# Fitting a minibinder to a Vibrio heme-binding protein

A tyrosine on one of the target's strands stands out in this site, offering an aromatic ring and a hydroxyl group amid helices and loops. The target is the substrate-binding protein of a Vibrio heme/hemin ABC transporter, possibly just one domain of it.

Target sequence: ARKAQAESLKQDVQAQVQALNANQPNQAKKKKVLFLLIHEGRPANVAGSQTTPDAIIQLAGGQNPAATQLSSYKPLSTEAMVEMQPDVILVSGRSYETLGGADAILKAMPLLAATPAGKNKDIITIDGHALVGGLGLKSLAEAKRLNALLYP

Starting binder, 63 residues: SDEEIMAILKYVKKNAKSPEELERNMIKALKDFLKENPGLSRLEKIVYKIIFMQSVDAYYIQQ

The two are predicted to dock like this:
């Protein structure tokens, strides 16, 4: 009984991971995804390795170009973002609404039009609760949603 | 176990005096957990990374 209760988190993790594992493309086919914290009047921060957005990107079958160079949240110039050539840009839902949506974000950072994400307006929201709460369960739900968006 | 993981998270969170200390201590706790659970798949390890590290994200996202 105790062992069965102690295994409930592991069982939930295993079950949700199994569904995600079935839709993981090989490395060469993984879409490049950046998560940005965008603040008015300050350089944007990117989520590097050891962050929840990086983990969500990996679970979704994407690759995070920032994770090879940076850990944690770091300032990143728009020029460096362009060099990374993201297919998708992720922002929090609150930031998306506050900034005025994808068109406003691109007007504020027009160099992003030189990336596939900017060209196709693939600027997608992530629920803030998936980033900071819920023992990872909301993070898994967002990873499943992102996986479906990346590989329809 | 769930109870062991929650106890570790609570202890590390309670005893950290800064975001840098919290991050360092959570990384160590995660490393110890993964060492004790070597049969986890790559994606499972990523989920546990979220579980251990998510309180650190809060310091950066809420700025």
């Amino acid at each position: 009984a105790r062992k069965a209760q102690a295994e409930s988190l592991k069982q939930d993790v295993q079950a949700q991971v199994q569904a995600l594992n079935a839709n993981q493309p090989n490395q060469a086919k993984k879409k490049k995804v950046l998560f940005l914290l965008i603040h008015e009047g300050r350089p944007a921060n990117v989520a590097g390795s050891q962050t929840t957005p990086d983990a969500i990107i990996q679970l979704a079958g994407g690759q995070n170009p920032a994770a090879t160079q940076l850990s944690s949240y770091k300032p990143l110039s728009t020029e460096a973002m362009v060099e990374m050539q993201p297919d998708v840009i992720l922002v929090s839902g609150r930031s998306y609404e506050t900034l005025g949506g994808a068109d406003a974000i691109l007007k504020a950072m027009p160099l992003l039009a030189a990336t596939p994400a900017g060209k196709n307006k693939d600027i997608i929201t992530i629920d803030g609760h998936a980033l900071v709460g819920g023992l990872g369960l909301k993070s898994l739900a967002e990873a499943k949603r992102l996986n479906a968006l990346l590989y329809p | 176990s769930d109870e062991e993981i929650m106890a570790i998270l609570k202890y590390v969170k309670k005893n950290a005096k800064s975001p840098e200390e919290l991050e360092r201590n959570m990384i160590k706790a995660l490393k110890d957990f993964l060492k004790e659970n070597p049969g986890l798949s790559r994606l499972e390890k990523i989920v546990y990374k979220i579980i251990f590290m998510q309180s650190v994200d809060a310091y950066y996202i809420q700025q």

The binder meets the target mainly through its third helix. All structures and changes in binding described here are computed, not measured.

## The middle and end of the third helix

What does glutamine do in place of the binder's Met53?

Result: Predicted affinity falls. Met53 only grazes the target's Gln50, yet the variant cannot be placed reliably on the target. So faint a contact does not explain the loss, and methionine stays.

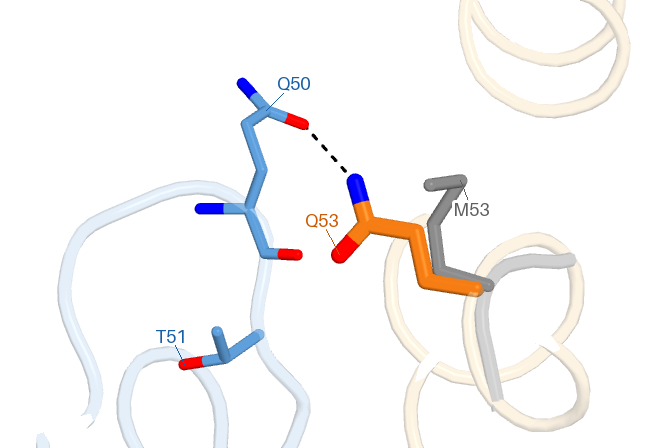
Glutamine (orange) in place of Met53 (gray), with the target's Gln50 and Thr51 in blue. Only one of the repeated predictions is pictured each time, with dashes for its possible hydrogen bonds; the text counts only contacts that most of the models share.

How does a design fare with serine in place of the binder's Tyr60?

Result: The swap is predicted to be severely damaging. Tyr60 rests against the target's Tyr73, and with serine no dependable binding arrangement emerges. Serine is probably too small to replace that aromatic packing.

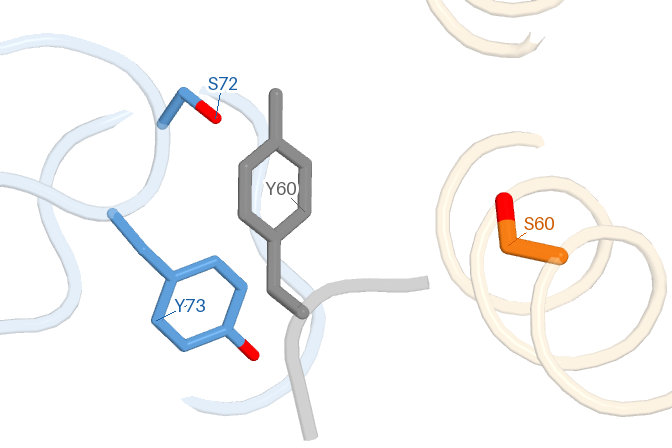
Serine in place of Tyr60, laid onto the earlier pose beside the target's Ser72 and Tyr73.

What follows from isoleucine in place of the binder's Tyr48?

Result: Predicted affinity is much lower. Tyr48 lightly brushes the target's Lys10 and Val13, and the variant's position is uncertain. These contacts explain little, though the tyrosine might also support the binder's own fold.

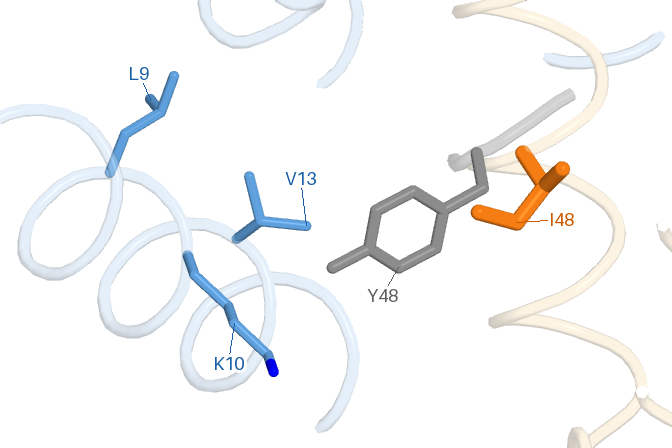
Isoleucine in place of Tyr48, near the target's Leu9, Lys10 and Val13.

What happens with asparagine in place of the binder's Met53?

Result: The predicted effect is strongly negative. Methionine's marginal contact with the target's Gln50 gives way to an uncertain complex. Since both amides fare poorly, this position may need a nonpolar side chain, and asparagine's low helix propensity could add to the cost.

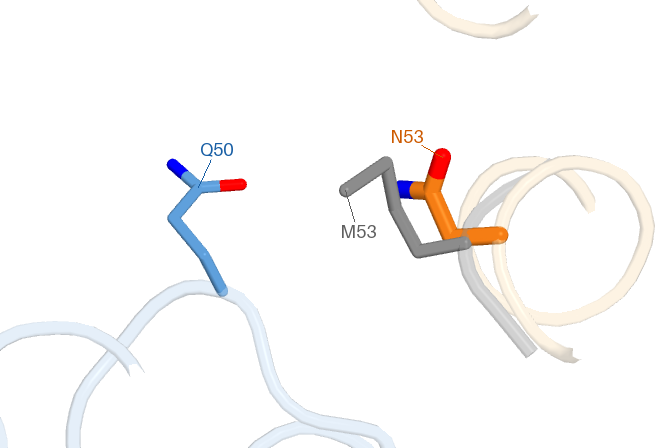
Asparagine in place of Met53, beside the target's Gln50.

How does the binder respond to glutamate in place of Gln54, phenylalanine in place of Tyr60 and valine in place of Ile61?

Result: Together the swaps are predicted to be highly deleterious, and no trustworthy pose remains. Gln54 hydrogen-bonds to the target's Ser139 and to the backbone of Ala130, Leu131 and Gly133. Tyr60 and Ile61 both lean on the target's Tyr73, with Ile61 also reaching Leu131 and Val132. Charged glutamate cannot donate hydrogen bonds as glutamine does, a plausible cause, but no single swap can be blamed.

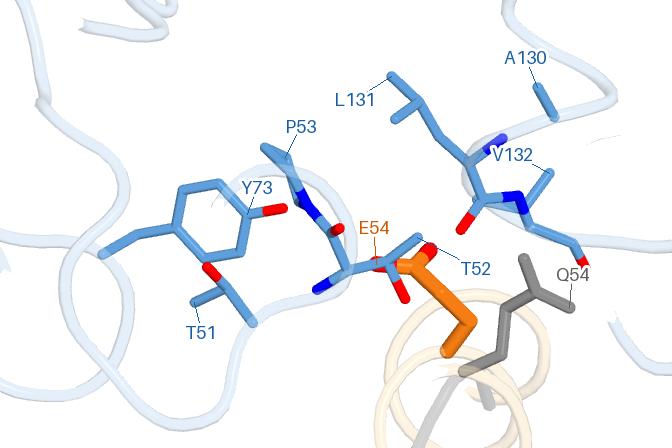
Glutamate in place of Gln54, overlaid on the earlier pose with target residues including Ala130, Leu131 and Val132.

What is the effect of asparagine in place of the binder's Ile50?

Result: Predicted affinity is lower. Ile50 nestles against the target's Thr52, Ala55 and Ser139, whereas the asparagine design finds no clear placement. Burying an amide there probably costs more than burying a hydrocarbon.

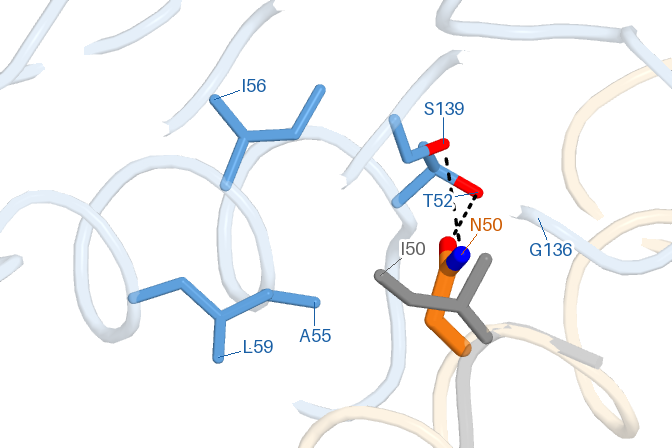
Asparagine in place of Ile50, among target residues including Thr52, Ala55 and Ser139.

## Along the third helix and its flanks

What comes of tyrosine in place of the binder's Lys49?

Result: This swap is predicted to be damaging. Lys49 hardly reaches the target's Gln50, and the tyrosine design has no well-defined pose. The contacts leave the cause open, although a rigid ring may suit this polar edge poorly.

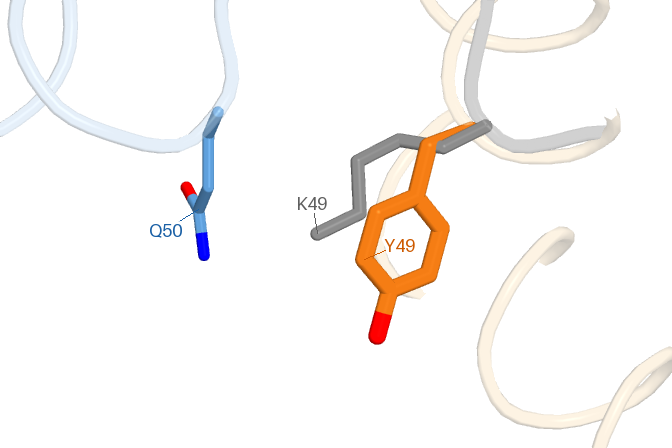
Tyrosine in place of Lys49, next to the target's Gln50.

How does tyrosine perform in place of the binder's Glu44?

Result: The predicted effect is negative. Glu44 lies against the target's Val17. A ring might seem a good partner for valine, but the variant docks unconvincingly, perhaps because of its added bulk.

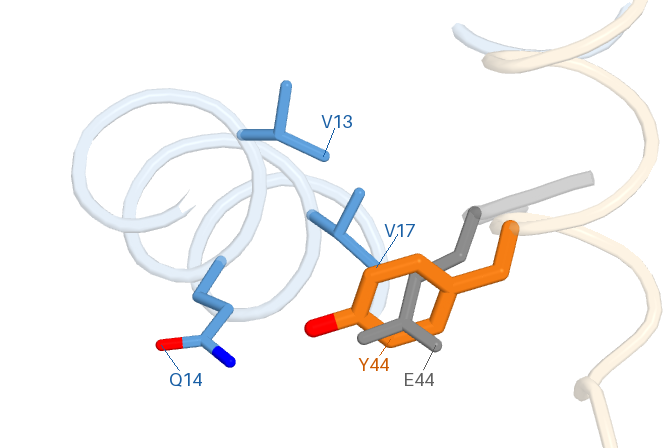
Tyrosine in place of Glu44, with the target's Val13, Gln14 and Val17.

What if the binder has leucine in place of Ile5, histidine in place of Gln54 and methionine in place of Asp57?

Result: Predicted affinity falls sharply, leaving the starting binder as the best design so far. Ile5 has no lasting target contact, Gln54 bonds to the target's backbone around Leu131, and Asp57 hydrogen-bonds to the target's Thr52 and Tyr73. The variant lacks a reliable pose. Disrupting those polar contacts is a likely reason, though the swaps are not tested separately.

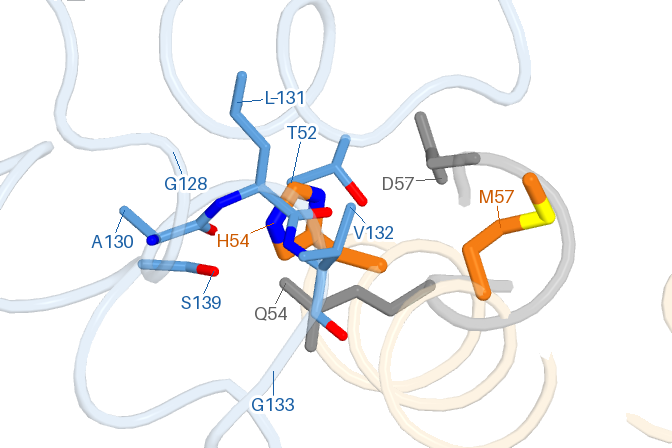
Histidine in place of Gln54 and methionine in place of Asp57, set onto the earlier pose near the target's Thr52, Leu131, Gly133 and Ser139.

What happens with glutamine in place of the binder's Lys49?

Result: Predicted affinity rises, and this becomes the best design so far. Gln49 packs against the target's Gln50, which lysine only skims, and the binder's Ile27 now meets Gln50 too. A neutral, flexible amide seems to settle here better than lysine or tyrosine.

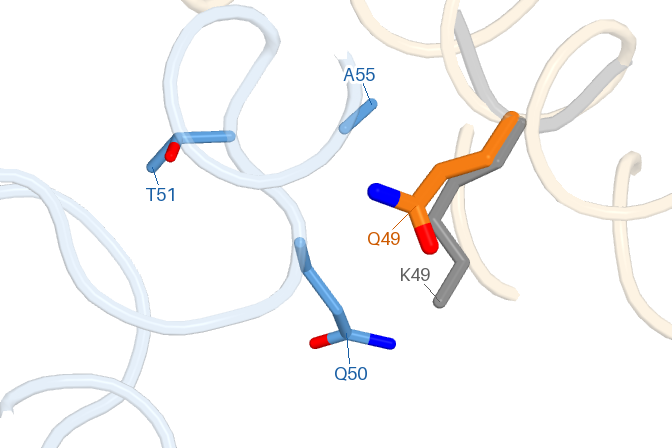
Glutamine in place of Lys49, with the target's Gln50, Thr51 and Ala55.

With Gln49 carried forward, what does phenylalanine do in place of the binder's Ile61?

Result: It is predicted to be very damaging. Phenylalanine keeps isoleucine's contacts with the target's Tyr73, Leu131 and Val132 and adds Phe35 and Leu37. The extra contacts do not account for the loss, but the larger ring may crowd this patch.

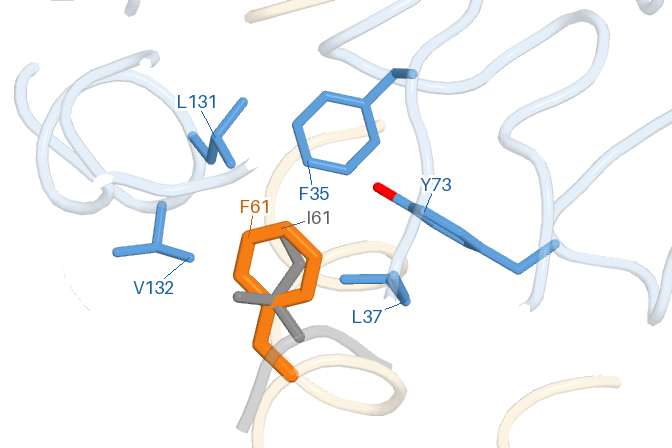
Phenylalanine in place of Ile61, among the target's Phe35, Leu37, Tyr73, Leu131 and Val132.

How does glutamine in place of Met53 fare in the binder carrying Gln49?

Result: Predicted affinity is far lower than for the best design so far. Met53 still only brushes the target's Gln50, and replacing it again leaves the pose uncertain. Its role may be structural, which the target contacts cannot show.

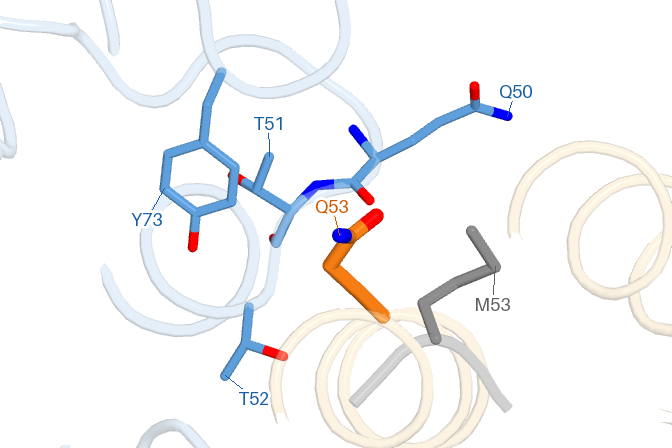
Glutamine in place of Met53, superimposed on the earlier pose with the target's Gln50, Thr51, Thr52 and Tyr73.

What is the effect of glutamine in place of the binder's Tyr48?

Result: The swap is predicted to be deleterious. In the best design so far, Tyr48 packs against the target's Val13. Glutamine holds no consistent contact, and the binder's Val47 loses Val13 as well. Taken with the isoleucine design, this suggests that the large ring helps seat this part of the helix.

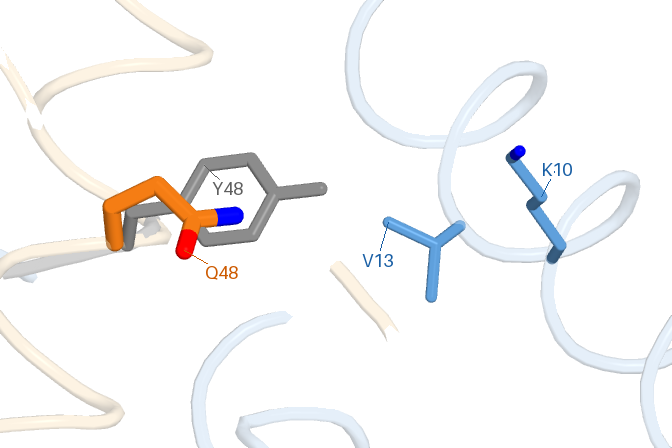
Glutamine in place of Tyr48, near the target's Lys10 and Val13.

## The loop and first turns of the third helix

What follows from glutamate in place of the binder's Ser41?

Result: This is predicted to be neutral, so serine stays. Ser41, in the loop before the helix, just grazes the target's Val17, while glutamate hydrogen-bonds to its Asn21. The new bond may merely replace bonds to water.

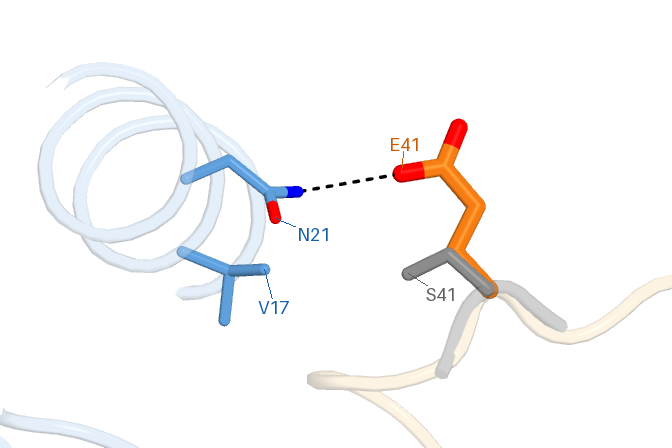
Glutamate in place of Ser41, with the target's Val17 and Asn21.

How does the binder fare with lysine in place of Leu43, leucine in place of Ile46 and arginine in place of Gln49?

Result: The combination is predicted to be advantageous and becomes the best design so far. Lys43 keeps leucine's contacts with the target's Val17, Asn21 and Leu59, drops Leu20 and Gln24, and gains a hydrogen bond to Asn21. Leu46, like isoleucine, sits against the target's Ala55, Gln58 and Leu59. Arg49 retains the target's Gln50 and adds a salt bridge to its Asp54. Elsewhere, the binder's Arg42 gains a hydrogen bond to Gln58, while its Ile27 loses Gln50. The added polar contacts may help, but this design cannot apportion the credit.

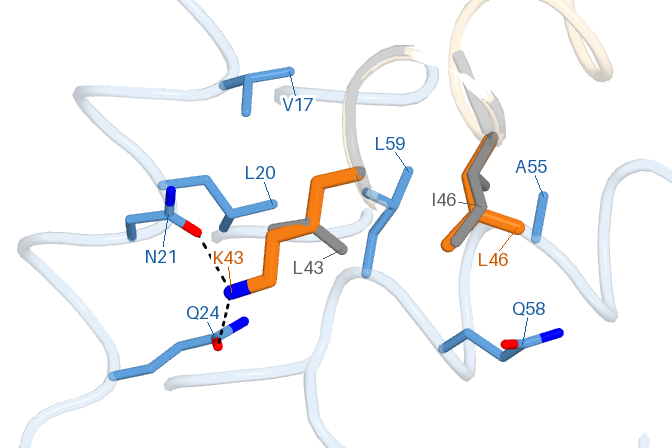
Lysine in place of Leu43 and leucine in place of Ile46, with target residues including Val17, Asn21, Ala55, Gln58 and Leu59.

Keeping Lys43 and Leu46, what does glutamine do in place of the binder's Arg49?

Result: The predicted effect is positive, and the swap is kept. Gln49 trades the salt bridge for hydrogen bonds to the target's Asp54 and Thr51 backbone, and packs against Ala55 as well as Gln50. The binder's Val47 loses the target's Leu140. A close-fitting amide apparently outweighs charge pairing here. This design also outperforms the earlier one with Gln49 alone, so Lys43 and Leu46 are predicted to be beneficial as a pair.

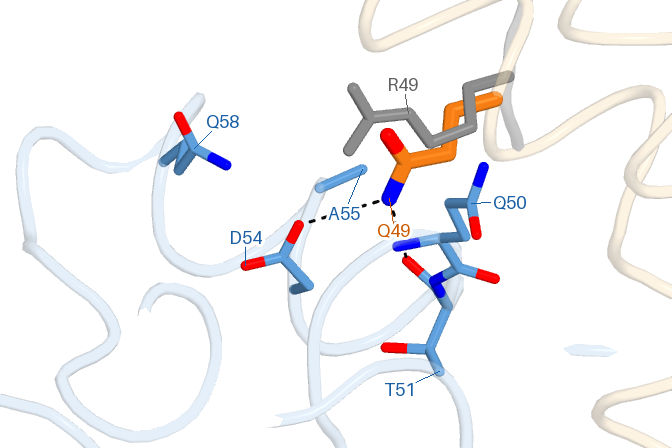
Glutamine in place of Arg49, with the target's Gln50, Thr51, Asp54, Ala55 and Gln58.

## The whole interface

The best design overall has lysine in place of Leu43, leucine in place of Ile46 and glutamine in place of Lys49. Its predicted affinity is much higher than at the start, and its interface is modelled with confidence.

Final sequence: SDEEIMAILKYVKKNAKSPEELERNMIKALKDFLKENPGLSRKEKLVYQIIFMQSVDAYYIQQ

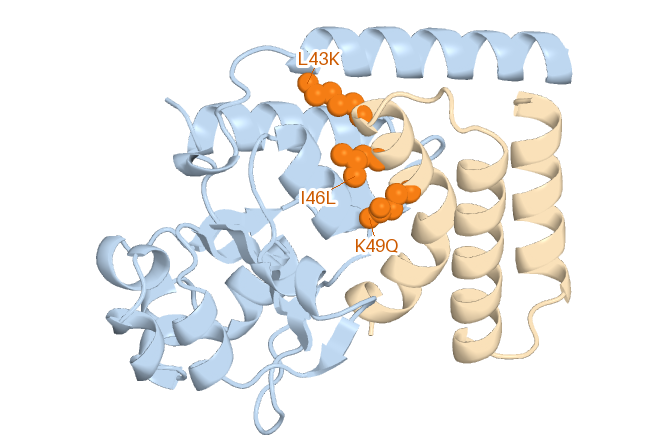
The final complex, with the target pale blue, the binder pale orange and the side chains that differ from the start as orange spheres.

The predictions favor a helix that combines nonpolar packing with well-placed hydrogen bonds. Binder positions 46, 47 and 50 present aliphatic side chains to the target's helices, with Lys43 accompanying Leu46. Position 49 does best with glutamine, which reaches the target's Thr51 and Asp54. The binder's Gln54 amide bonds to the target's backbone at Leu131 and Gly133, and its Asp57 carboxylate to Thr52 and Tyr73, though neither is tested alone. Near the helix end, the predictions favor a ring at 60 against the target's Tyr73, and isoleucine at 61.

They disfavor asparagine at 50, amides in place of Met53, smaller replacements for Tyr48 or Tyr60, and new rings at 44, 49 or 61. An added contact or salt bridge does not by itself raise predicted affinity.